Target, a DUF115 domain-containing protein from Archaea: MIFNKTKFGKIWIDQNKYKHDIYLYPDGTIEKRDKSHSPRIGGHRSLSEWEINKILEQNPEIVIIGMGQSGVLPFTEKVEEILDKLDNRDDIEVIKGNTPDILDKTNNALTSGKKVAGIFHTTC

Starting binder, a nanobody: EVQLVESGGGLVQPGGSLTLSCAASGFTFSSYKMAWYRQAPGKKRELVAFIRRKGRPFYMDSVKGRFTISRDNAKNSVYLQMNSLRAEDTAVYYCAAARQLFWVDSWGQGTLVTVSS

Predicted structure:
Amino acid sequence: MIFNKTKFGKIWIDQNKYKHDIYLYPDGTIEKRDKSHSPRIGGHRSLSEWEINKILEQNPEIVIIGMGQSGVLPFTEKVEEILDKLDNRDDIEVIKGNTPDILDKTNNALTSGKKVAGIFHTTC
Amino acid sequence: EVQLVESGGGLVQPGGSLTLSCAASGFTFSSYKMAWYRQAPGKKRELVAFIRRKGRPFYMDSVKGRFTISRDNAKNSVYLQMNSLRAEDTAVYYCAAARQLFWVDSWGQGTLVTVSS
């Protein structure tokens, strides 16, 4: 699996073009992001507690958070608390940054032999 | 200025052992995760081992059970103990400081390890 490129509202993974935000699971499954649990913060749909718990269900060792083309993805207070707790754990690593900048980190993680999950925001 | 200075590289026979050291300066060492990467001729630089701020290691499968990463925050130093060395371990080894896994903020100059009869 190779994350090839991203542009506003789009991400290319292997031979597939996705015209939306996606989740990545440790089994290699790609799923369309579900924003229905995401409250707006400053006019933008946030990363929700429901979403972070969803990608943690398969016990990833590496979590990738693509923050959008300009890094505008806001976090709810609950998600900030969860990420702070994960930062203190020794058995998981979180990698977050602007989605164009995170693709090579994602590819490095995918070749590591570790369980990788992620959320990739593709717009702002 | 951030500086990472590796030492301890050299020539070693297959099955041998070697200890690499990295002395760090110019940043708050205890707030950074540290790593060893390696680059064999004609290959991409790859992660070998990563050590969290509190000392919990993270190993790539190719070295697990043979290599040990450790850190000494009082000495601003990170170490790589390499045991059961193989010809495929031949590479330039780089110390790295990172705030996130696979996202290196600073590199050392590298130290050459050659595993050969």

The site spans strands, helices and loops. It offers acidic side chains (target D87, D90 and E93), nonpolar ones (I62 and I95), and a helical face running from D101 to S112. Residues are numbered sequentially along each chain, not by an antibody scheme.

Every structure and binding verdict here comes from computation rather than experiment. Each trial alters the parent sequence, meaning the best design so far, and only improvements are carried forward.

## Trial 1: R56S

Binder R56, in CDR2, lies against target D90 and forms a salt bridge with it. Does the R56S variant retain, exceed or fall short of the binding of the parent sequence?

Prediction: Exceeds it, and R56S is kept. Serine still touches D90, but the salt bridge goes, as does a backbone hydrogen bond from binder Y59 to target K114. These contacts do not explain the gain.

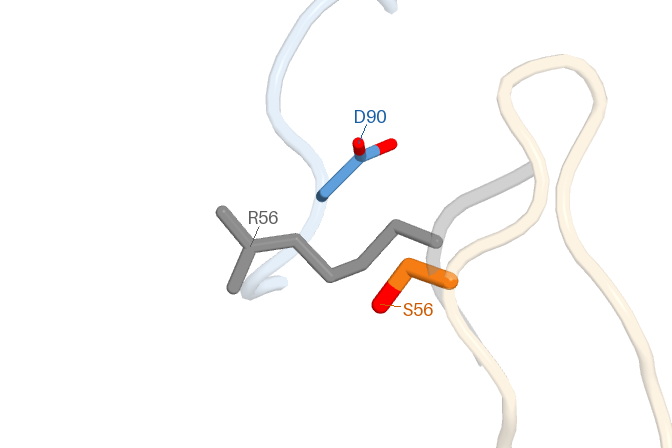
R56S beside target D90, with the old side chain gray, the new one orange and the target's residues blue. Here and below, any dashes link polar atoms that lie close in one sampled model; a bond that most other predictions lack is treated as absent in the text.

## Trial 2: R52Y and F102V

Binder R52, in CDR2, hydrogen-bonds to the backbone of target D90 and pairs with E93. Binder F102, in CDR3, rests on target K105, N108 and A109. Gain, loss or no change from R52Y with F102V?

Prediction: A large loss, with no reliable placement of the binder. Removing the positive charge, the aromatic ring at 102, or both could be responsible.

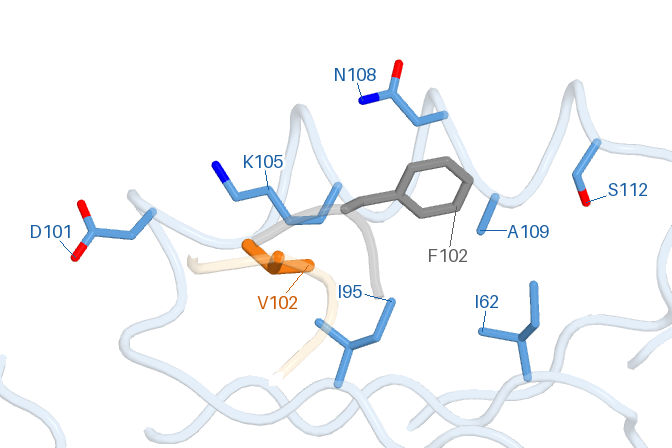
F102V overlaid on the parent's pose, near target K105, N108 and A109.

## Trial 3: S56D and F58W

In the binder's CDR2, S56 touches target D90, while F58 meets target I62 and K114. Do S56D and F58W reduce binding?

Prediction: Yes, sharply, and the bound arrangement becomes uncertain. Aspartate may be repelled by D90 and tryptophan may be too bulky, but the effects are not separated.

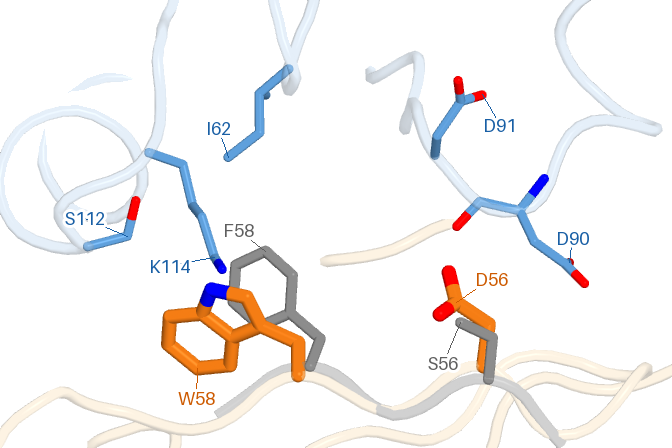
S56D and F58W overlaid on the parent's pose, near target I62, D90 and K114.

## Trial 4: R52G and F58L

Binder R52 engages target D90 and E93, and binder F58 contacts target I62 and K114. Is binding lower or higher after R52G with F58L?

Prediction: Lower. Glycine only grazes D90, and leucine keeps K114 alone. Binder M60 leaves target S112, while binder K64 no longer sits near the like-charged K114. Binder K33 settles against E93, and binder K54 gains hydrogen bonds to target N88 and D90, apparently too little to make up for the lost contacts.

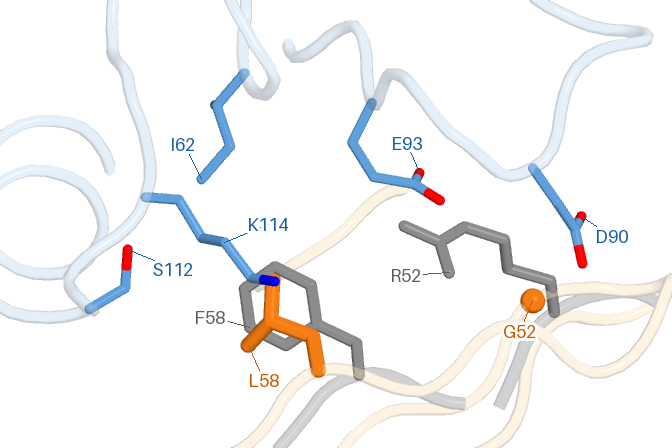
R52G and F58L with target I62, D90, E93 and K114.

## Trial 5: K54N and L101H

Binder K54, in CDR2, has no lasting target contact, whereas L101, in CDR3, nestles against target I62, E93 and I95. Weaker or stronger: the binder with K54N and L101H?

Prediction: Much weaker, with no dependable pose. A polar histidine beside the isoleucines is the likelier cause, though K54N may contribute.

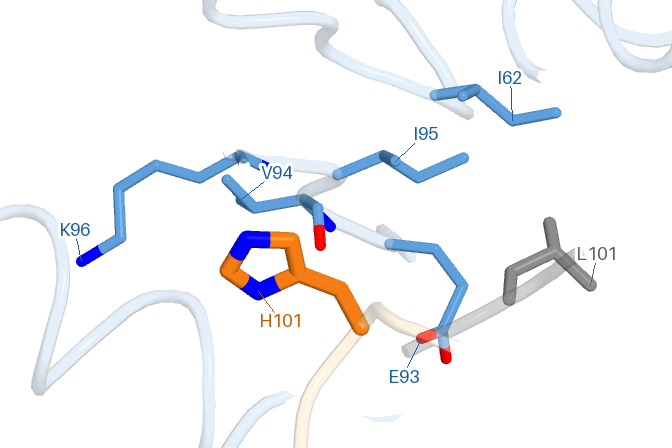
L101H overlaid on the parent's pose, near target I62, E93 and I95.

## Trial 6: F102T

Binder F102 covers K105, N108 and A109 on the target helix. Does the F102T variant match, exceed or fall short of the parent sequence in binding?

Prediction: Falls far short, and its position on the target is unresolved. Small, polar threonine probably cannot cover the helix as the ring does.

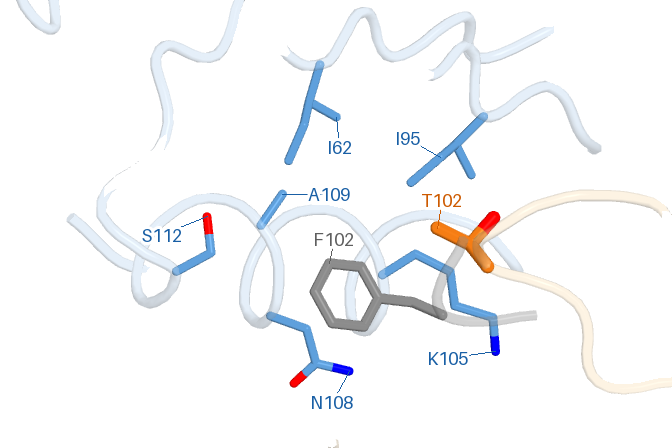
F102T overlaid on the parent's pose, near target K105, N108 and A109.

## Trial 7: S56K and W103R

Binder S56 touches target D90, and W103, in CDR3, spreads across target I95, G97, D101 and K105. Gain, loss or no change from S56K with W103R?

Prediction: A large loss, leaving no trustworthy complex. Although both new charges have acidic neighbours, losing tryptophan's broad surface plausibly outweighs any attraction. Neither substitution is tested alone.

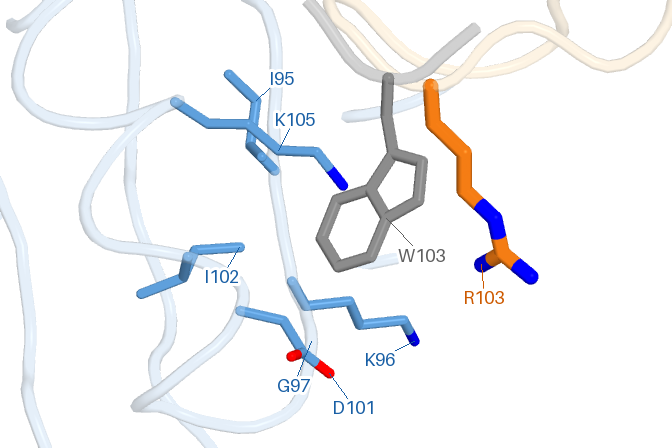
W103R with target I95, G97, D101 and K105.

## Trial 8: K33R and F58Y

Binder K33, in CDR1, forms a salt bridge with target E93, and binder F58 leans on target I62 and K114. Do K33R and F58Y reduce binding?

Prediction: Yes, greatly, and no clear binding mode emerges. Both substitutions are conservative, yet arginine's larger head or tyrosine's hydroxyl may fit poorly.

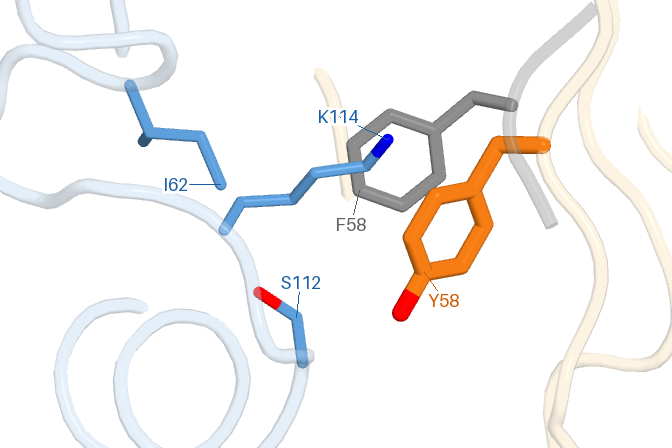
F58Y with target I62, S112 and K114.

## Trial 9: K54S and F58L

Binder K54 lacks a steady partner, while F58 touches target I62 and K114. Is binding lower or higher after K54S with F58L?

Prediction: Higher, and both are kept. S54 hydrogen-bonds to target D90, and L58 retains K114. Binder K33 adds a salt bridge to target D87, and binder Y59 regains its backbone bond to K114. The richer polar network may explain the gain, which belongs to the pair.

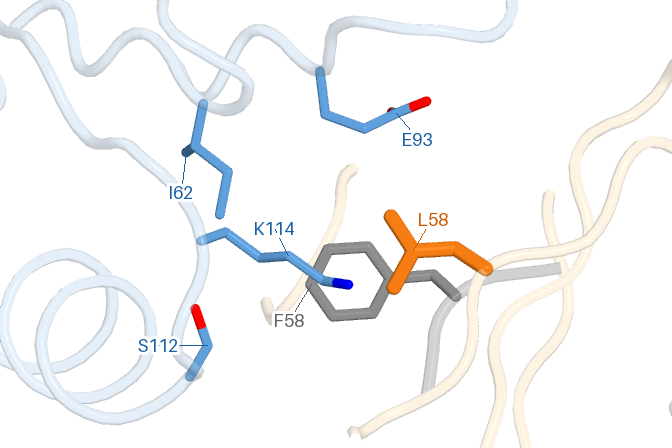
F58L with target I62, E93, S112 and K114.

## Trial 10: R52G

Binder R52 bonds to both the backbone of target D90 and the carboxylate of E93. Weaker or stronger: the binder with R52G alone?

Prediction: Much weaker. Glycine makes no persistent contact, suggesting that arginine's reach and charge anchor CDR2 to this acidic patch.

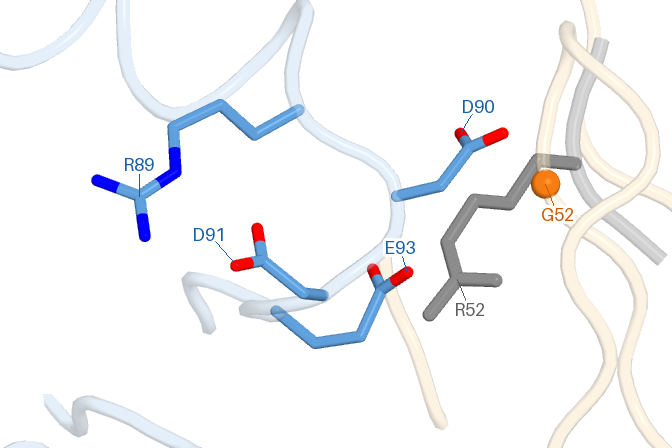
R52G with target R89, D90, D91 and E93.

## Trial 11: L101F

Binder L101 fits against target I62, E93 and I95. Does the L101F variant retain, exceed or fall short of the binding of the parent sequence?

Prediction: Falls far short, and the binder cannot be placed with confidence. Phenylalanine is also nonpolar, so size and shape probably matter here too.

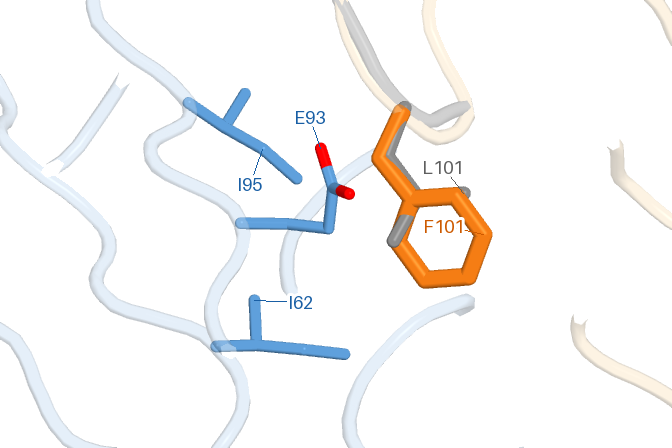
L101F with target I62, E93 and I95.

## Trial 12: R52G and S56F

Binder R52 holds target D90 and E93, and binder S56 also touches D90. Gain, loss or no change from R52G with S56F?

Prediction: A large loss, without a settled pose. R52G is costly by itself, and phenylalanine does not rescue it. The effect of S56F alone remains unknown.

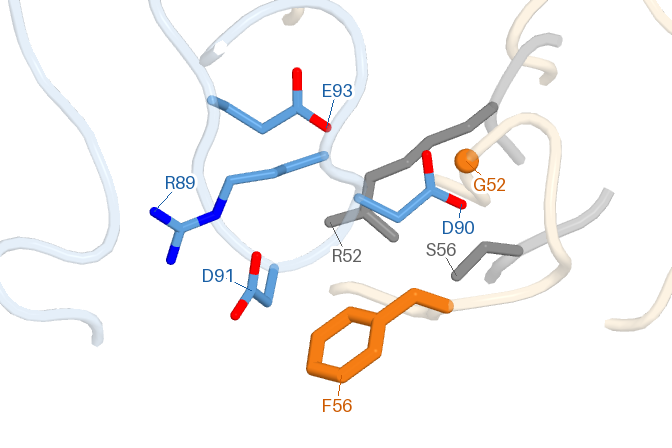
R52G and S56F with target R89, D90, D91 and E93.

## Trial 13: F102Y

Binder F102 lies along target K105, N108 and A109. Does F102Y reduce binding?

Prediction: No, binding holds about level, and the parent sequence keeps F102. Tyrosine preserves those contacts and adds a hydrogen bond to the N108 backbone. Set beside the threonine result, this suggests that the ring matters most.

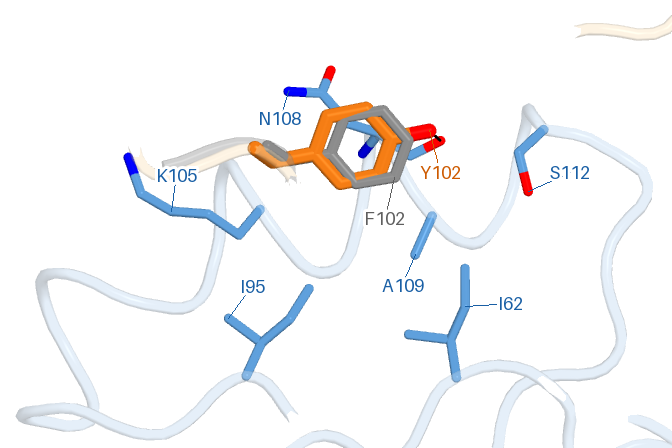
F102Y with target K105, N108 and A109.

## Trial 14: R52Y

Binder R52 supplies a hydrogen bond to target D90 and a salt bridge to E93. Is binding lower or higher after R52Y alone?

Prediction: Far lower, with the binder's placement in doubt. Tyrosine has bulk and can donate a hydrogen bond, but like glycine it lacks the charge that E93 appears to favor.

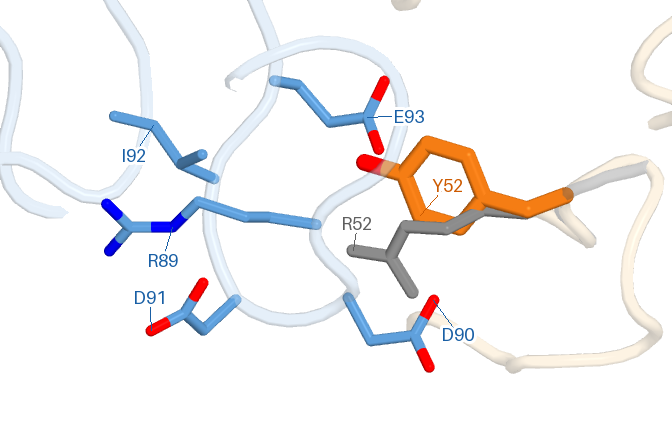
R52Y overlaid on the parent's pose, near target D90 and E93.

## Trial 15: S56H and A98E

Binder S56 contacts target D90, while A98, in CDR3, has no regular target partner. Weaker or stronger: the binder with S56H and A98E?

Prediction: Stronger, and both are kept. H56 still touches D90, and E98 makes no steady contact. Binder K64 is no longer close to target K114, possibly easing repulsion, but the contacts do not show which substitution helps.

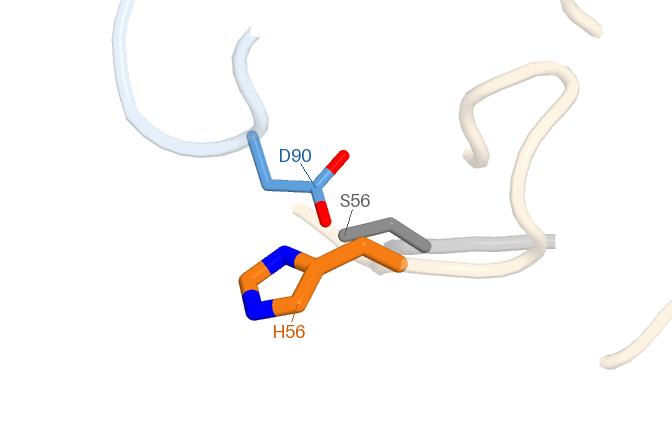
S56H beside target D90.

## Trial 16: L101S and F102Y

Binder L101 meets target I62, E93 and I95, and binder F102 now rests on target N108, A109 and S112. Does the variant with L101S and F102Y match, exceed or fall short of the parent sequence in binding?

Prediction: Falls far short, with no convincing bound structure. Since F102Y alone is tolerated in an earlier parent sequence, losing leucine's nonpolar contacts is the likely cause.

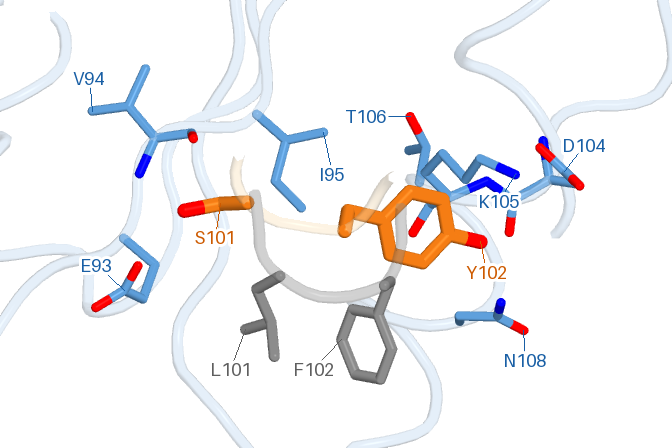
L101S and F102Y overlaid on the parent's pose, near target E93, I95, K105 and N108.

## What does this target want from a binder?

The best design comes from trial 15. It differs from the start by K54S, R56H, F58L and A98E, has a confidently modelled interface, and is predicted to bind far better.

Its sequence: EVQLVESGGGLVQPGGSLTLSCAASGFTFSSYKMAWYRQAPGKKRELVAFIRRSGHPLYMDSVKGRFTISRDNAKNSVYLQMNSLRAEDTAVYYCAAERQLFWVDSWGQGTLVTVSS

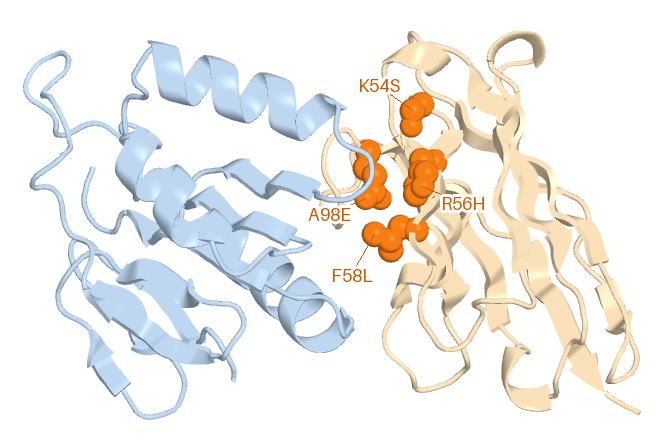
The final complex, with the target pale blue, the binder pale orange and the side chains that differ from the start as orange spheres.

Facing target D87, D90 and E93, the predictions favor positive side chains at binder 33, 52 and 53, with the most direct evidence for R52. Charge is not needed everywhere: serine outranks arginine at 56. S54, which hydrogen-bonds to D90, is favored together with L58 against target K114, and H56 together with E98.

In CDR3, the predictions favor leucine at 101 against target I62 and I95, and phenylalanine or tyrosine at 102 along the helix. The broad ring of W103 probably matters as well.

They argue against glycine or tyrosine at 52, a bulkier or probably a polar residue at 101, and a small one at 102. S56D with F58W, S56K with W103R, and K33R with F58Y are also disfavored, though only as pairs.